The target was a Sel1 repeat protein from Piscirickettsiaceae.

Target sequence: MLALPLQTRASSLQAGVDAFADKDYAQAFKIFKHRSLQGDAIAQFGLAKMYRQGLGMPTDFSKALKWYQKAAQQNYAVAMSHLGEMYEQGLGVQANTETARNWYRMACSNRCSDGCRHLKRLDQTIGH

Starting nanobody (VHH), numbered sequentially along the chain: EVQLVESGGGLVQAGGSLRLSCVASGIDLIIDFMAWYRQPPGNERDWVATIVSGNTFYADSVKGRFTVSRDNAKNTLYLQMNSLEPEDTATYYCWDFSEDIWGQGTLVTVSS

Every structure and outcome described here was computed rather than measured.

## Round 1

D28S, in the binder's CDR1, was predicted to be neutral. Asp28 had only grazed target Ser113, whereas Ser28 formed a backbone hydrogen bond to it. That bond brought no net gain, and the starting design remained the template, the running best on which changes were made.

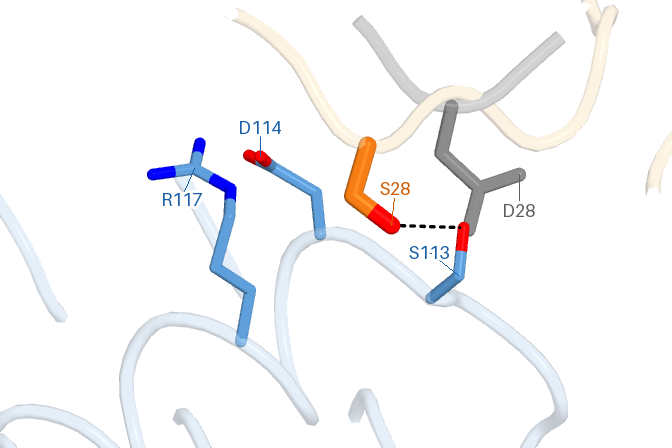
D28S near target Ser113, Asp114 and Arg117, with the old binder laid onto the new pose, the old side chain gray, the new one orange and target residues blue. Throughout, dashed lines are the polar contacts of just the one model drawn; the text counts only contacts that most of the models share.

## Round 2

The CDR3 change F97E was strongly disfavored by the calculation. Phe97 had rested against target Phe20, Phe32, Phe45 and Gly46, and the variant could not be placed reliably. Burying a carboxylate among those aromatic rings was probably too costly.

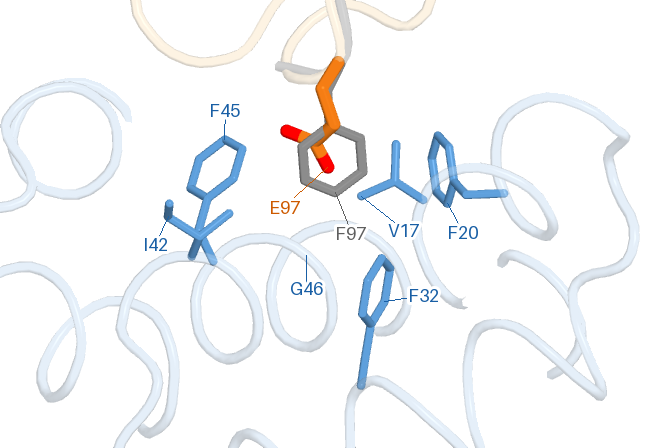
F97E laid onto the earlier pose, among target Phe20, Phe32 and Phe45.

## Round 3

At the same position, F97I was far inferior by the score. Isoleucine preserved the hydrophobic character, yet no dependable complex emerged. The target's phenylalanine cluster apparently needed the size and flat face of a ring, and Phe97 stayed.

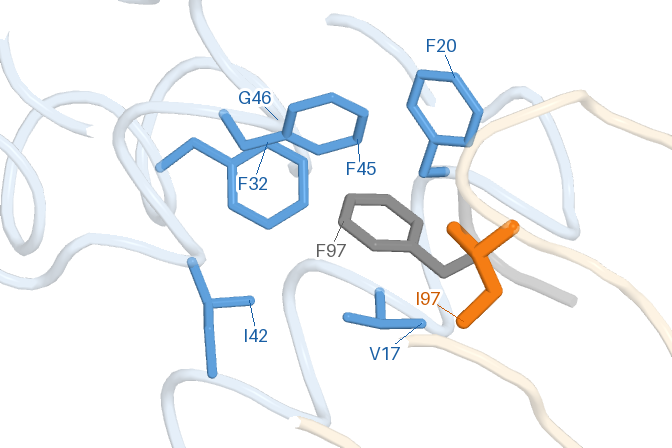
F97I with target Phe20, Phe32 and Phe45.

## Round 4

S98M, in CDR3, was predicted to be beneficial and entered the template. Met98 kept the backbone hydrogen bond that serine had made to target Lys49 and added packing against target Phe45 and Val78. The longer, nonpolar side chain plausibly covered hydrophobic surface beyond serine's reach.

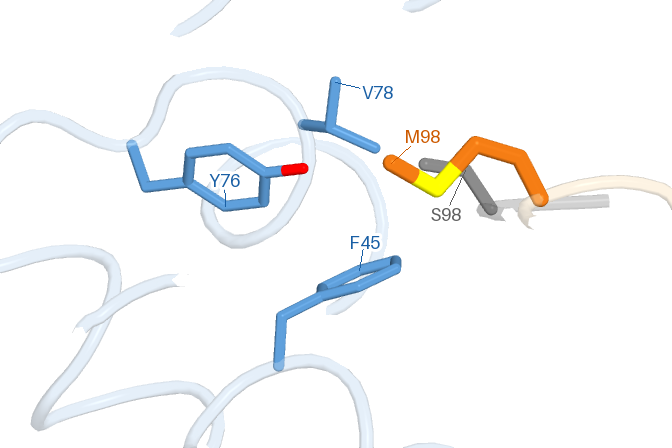
S98M beside target Phe45, Tyr76 and Val78.

## Round 5

The combined CDR1 changes D28S, L29F and F33I were inferior by the score and were dropped. Ser28 gained contact with target Arg117, while Phe29, like the leucine before it, only brushed target Ser113. Ile33 met target Val17 and Ile42 as Phe33 had. These contacts did not explain the decline or single out one change.

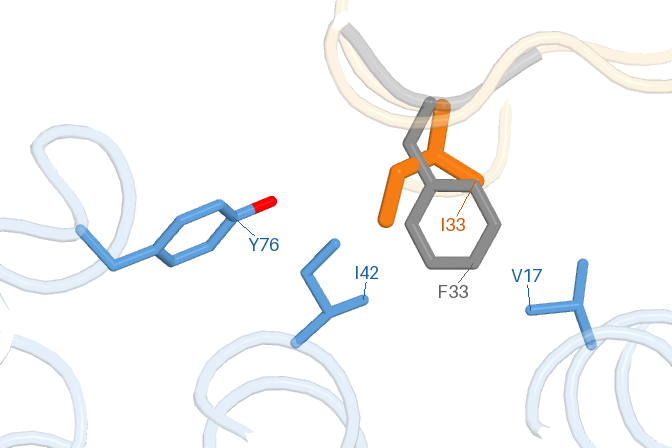
F33I with target Val17, Ile42 and Tyr76.

## Round 6

F33Y, alone in CDR1, was predicted to be strongly deleterious. Phe33 had lain against target Val17 and Ile42, but with tyrosine the binding mode became uncertain. The contacts did not show why one added hydroxyl cost so much in this template, which kept its phenylalanine.

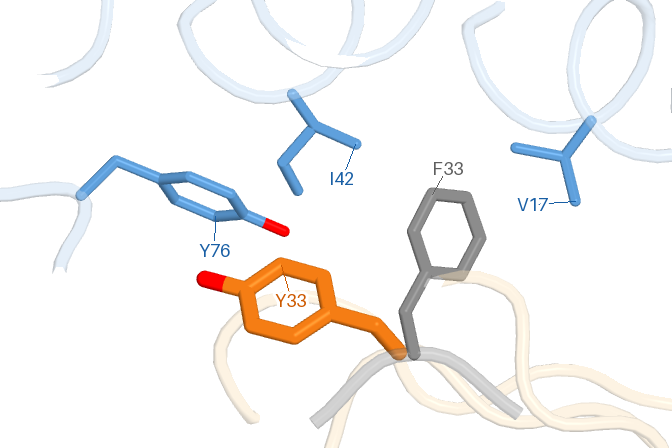
F33Y near target Val17, Ile42 and Tyr76.

## Round 7

In CDR2, V52T was heavily disfavored by the calculation and was discarded. Val52 had packed against target Ile42, and the variant had no trustworthy placement. Threonine has nearly the shape of valine, so the likely problem was a hydroxyl replacing a methyl at a nonpolar contact.

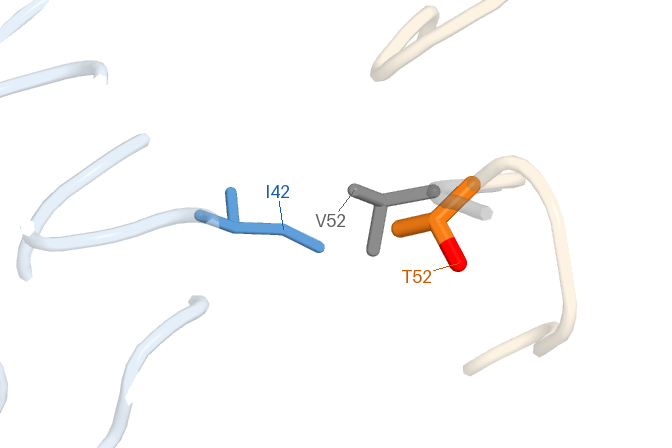
V52T next to target Ile42.

## Round 8

The CDR1 change D32Q was inferior by the score, so Asp32 stayed. Aspartate had hydrogen-bonded to target Tyr76, whereas glutamine found no lasting partner. Binder Glu99 also came close to the like-charged target Asp114. Either effect may have contributed.

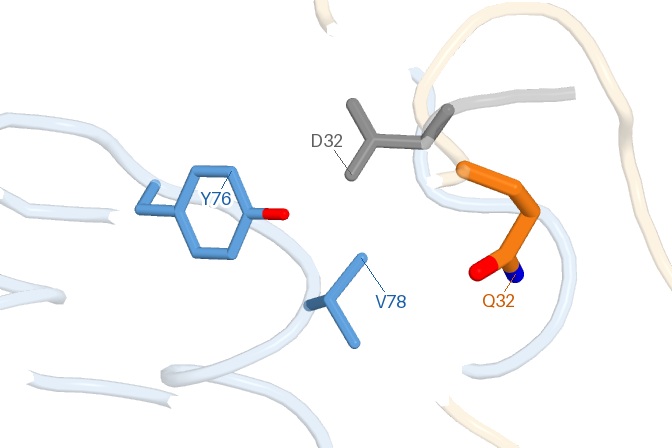
D32Q with target Tyr76 and Val78.

## Round 9

W95I, in CDR3, was predicted to be highly deleterious, and Trp95 was retained. Its indole had spanned Val17, Phe20 and Ala21 on a target helix. Isoleucine gave no reliable complex, probably because it was too small to cover that surface.

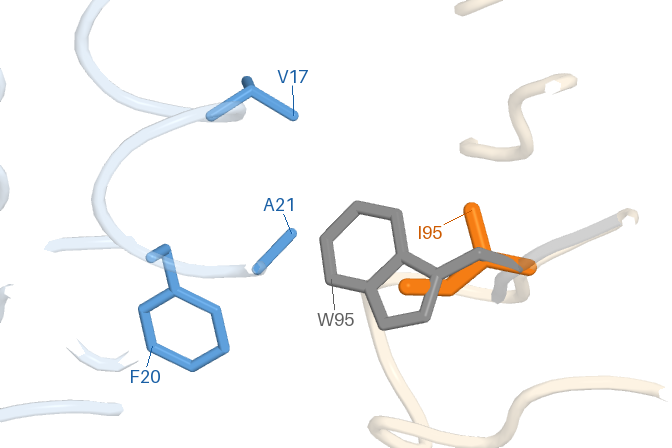
W95I laid onto the earlier pose, against target Val17, Phe20 and Ala21.

## Round 10

I30R and F33D in CDR1, together with D100W in CDR3, were far inferior by the score and were not kept. Ile30 had skimmed target Ser113, Phe33 had covered target Val17 and Ile42, and Asp100 had touched target Phe20 and formed a salt bridge with target Lys23. The variant could not be positioned with confidence. A charge at the hydrophobic position 33 was a plausible cause, but it was not isolated.

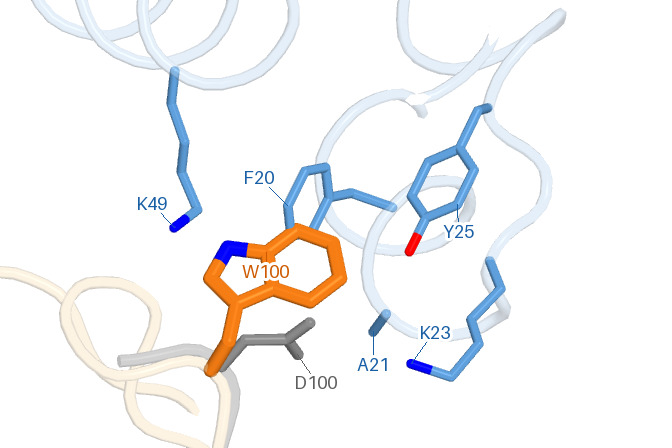
D100W laid onto the earlier pose, near target Phe20, Lys23 and Lys49.

## Round 11

The calculation strongly disfavored D32F in CDR1, leaving the template unchanged. Phenylalanine could not reproduce the hydrogen bond from Asp32 to target Tyr76, and no convincing pose was found. A bulky, wholly nonpolar ring seemed ill suited here.

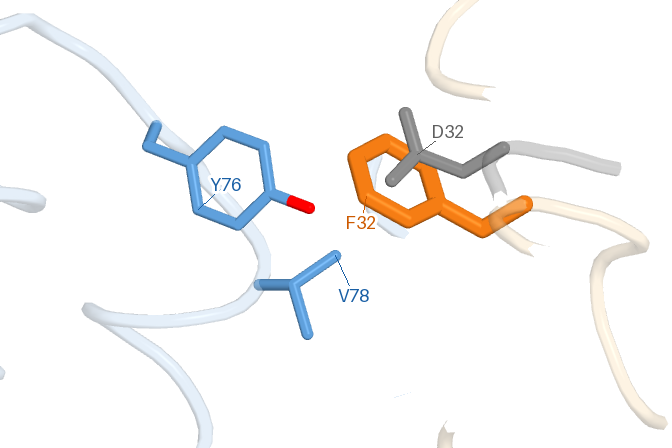
D32F beside target Tyr76 and Val78.

## Round 12

F57E, in CDR2, was superior by the score and joined the template. Neither the old phenylalanine nor the glutamate touched the target consistently, although binder Met98 gained packing against target His82. The benefit may have been indirect, as nothing at position 57 explained it.

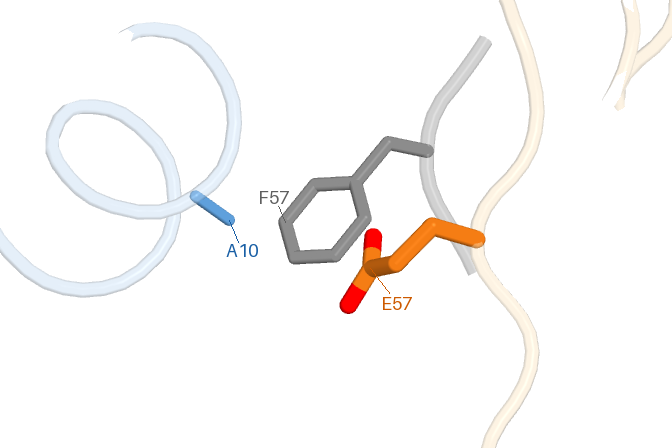
F57E near target Ala10.

## Round 13

D32H, in CDR1, was favored by the calculation and was carried forward. In this template Asp32 had leaned on target Val78, while His32 only grazed target Asp114. Binder Ile31 gained packing against target Val78 and Cys112. Binder Phe97 gained target Val17 but lost Phe45 and Lys49, and binder Met98 lost target His82. Histidine may therefore have helped by letting its neighbors settle differently.

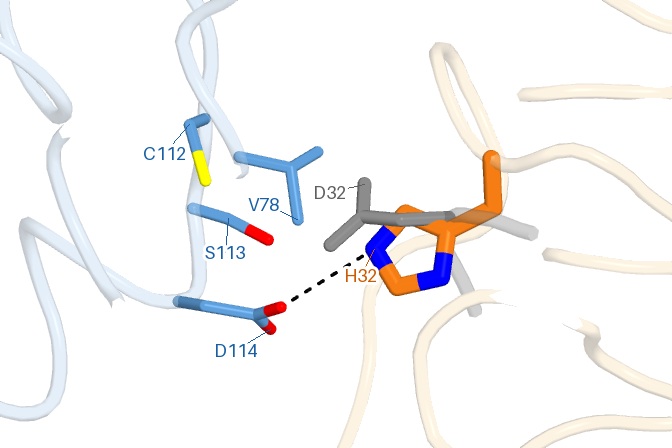
D32H with target Val78, Cys112 and Asp114.

## Round 14

F33Y, repeated on the updated template, was predicted to be neutral, and Phe33 remained. Tyrosine kept the contacts with target Val17 and Ile42, reached target Leu13 and hydrogen-bonded to target Gln14. The template differed from that of round 6 only by F57E and D32H, so tolerance of the hydroxyl apparently depended on the surrounding sequence.

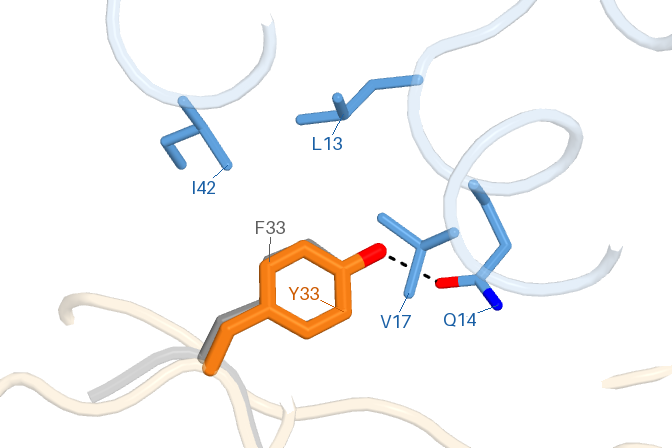
F33Y among target Leu13, Gln14, Val17 and Ile42.

## Round 15

The CDR1 change I27V was about equal by the score and was not adopted. Ile27 had no persistent target contact, and valine just brushed target Ser113 and Asp114. Binder Trp47 gained contact with target Asp18, without evident benefit.

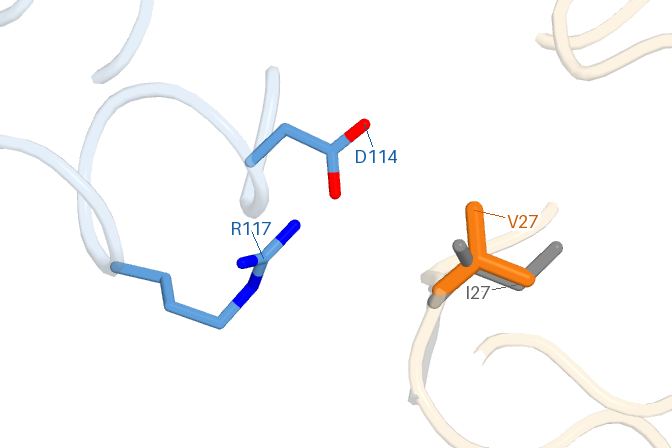
I27V near target Asp114 and Arg117.

## Round 16

At the same site, I27D was predicted to be strongly deleterious, so Ile27 stayed. Neither residue engaged the target steadily. However, binder Ile31 lost target Val78 and Cys112, and binder Phe97 exchanged target Val17 for Phe45. Since valine had been tolerated, a nonpolar residue here probably supported the shape of CDR1.

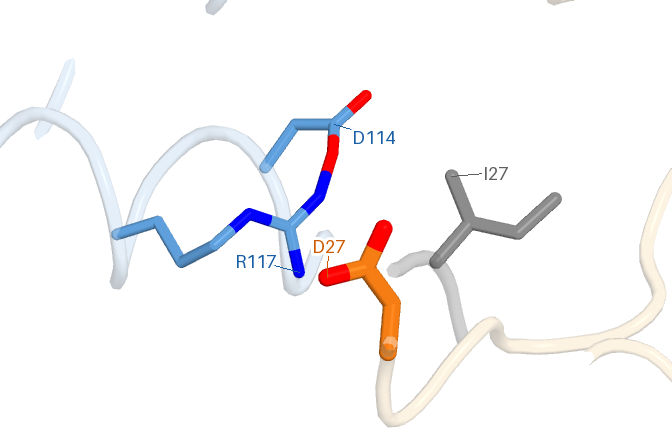
I27D near target Asp114 and Arg117.

## Round 17

I30E in CDR1, with M98A and E99T in CDR3, was superior by the score, and all three entered the template. Glu30 made a salt bridge with target Arg111, which isoleucine had scarcely reached. Ala98 gave up methionine's contacts with target Tyr76 and Val78 but kept target Phe45 and the backbone bond to Lys49. Thr99 lightly touched that lysine and removed a negative charge from beside target Asp114.

Binder Asp28 also gained a salt bridge with target Arg117 and a backbone hydrogen bond to target Asp114, despite their like charges. Better overall charge matching was a reasonable explanation, though no single change could be credited.

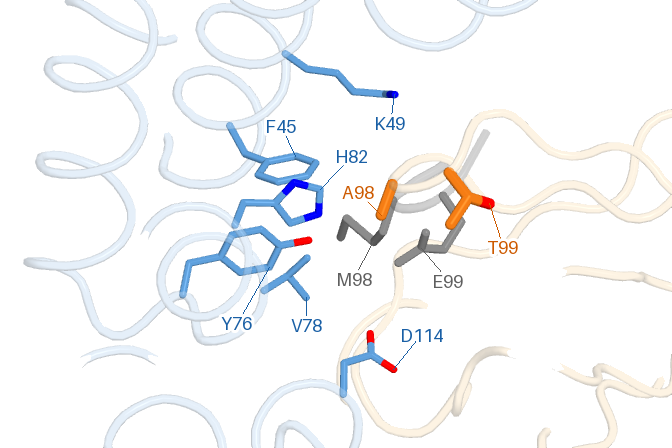
M98A and E99T with target Phe45, Lys49, Val78 and Asp114.

## Round 18

Y58V, in CDR2, was neither favored nor disfavored by the calculation, and Tyr58 was kept. Neither side chain made stable contact with the target, consistent with a position outside the interface.

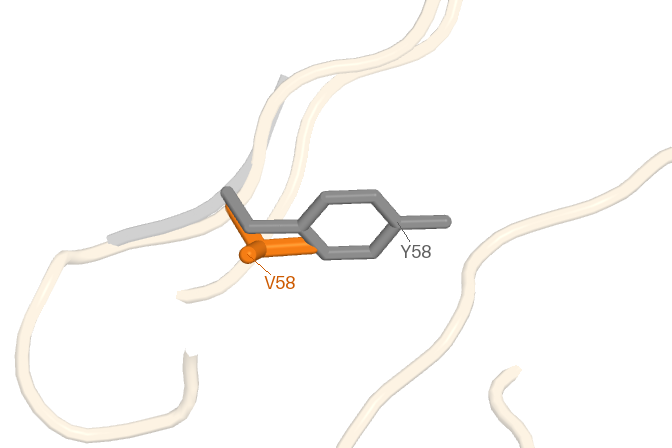
Y58V, with no target residue close enough to be drawn.

## Round 19

The CDR1 change E30G was predicted to be neutral, and the template kept Glu30. Glycine lost the salt bridge with target Arg111 and formed nothing lasting in its place. That bridge was therefore unlikely to have been the main source of the gain in round 17.

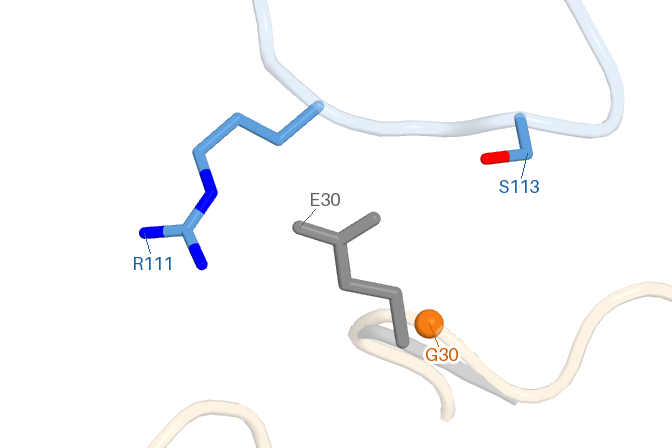
E30G beside target Arg111 and Ser113.

## The resulting design

The best design came from round 17 and carried I30E, D32H, F57E, S98A (by way of methionine) and E99T. It was far superior to the start by the score, and its interface was predicted with confidence.

Final sequence: EVQLVESGGGLVQAGGSLRLSCVASGIDLEIHFMAWYRQPPGNERDWVATIVSGNTEYADSVKGRFTVSRDNAKNTLYLQMNSLEPEDTATYYCWDFATDIWGQGTLVTVSS

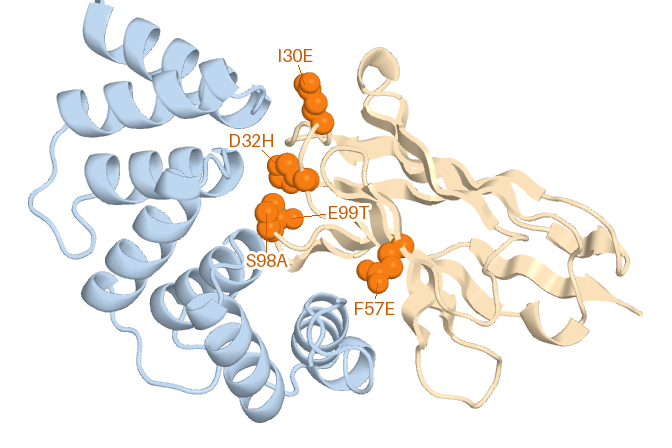
The final complex, with the target pale blue, the binder pale orange and side chains that differ from the start as orange spheres.

## What the predictions favored

The predictions favored a hydrophobic core on the target's helices. It called for an aromatic ring at binder position 97 against target Phe20, Phe32 and Phe45, a broad tryptophan at 95 over target Val17, Phe20 and Ala21, and a nonpolar valine at 52 against target Ile42. Binder position 33 suited phenylalanine, with tyrosine tolerated in only one background. Nearby, binder Ile31 covered target Val78 and Cys112.

Around this core, the calculation preferred histidine at binder position 32, finally hydrogen-bonded to target Asp114, and a nonpolar residue at 27. Methionine and alanine at 98 both reached target Phe45, and an uncharged residue at 99 was part of a favored combination. Binder Tyr37, Arg45 and Thr50 made polar contacts with target Asp18, Asp22 and Gln14, respectively, but were never varied.

The changes to avoid, by these predictions, were shrinking or charging the core aromatics, making position 52 polar, putting aspartate at 27, and placing glutamine or phenylalanine at 32. An extra hydrogen bond or salt bridge at the rim was not, by itself, reason to expect tighter binding.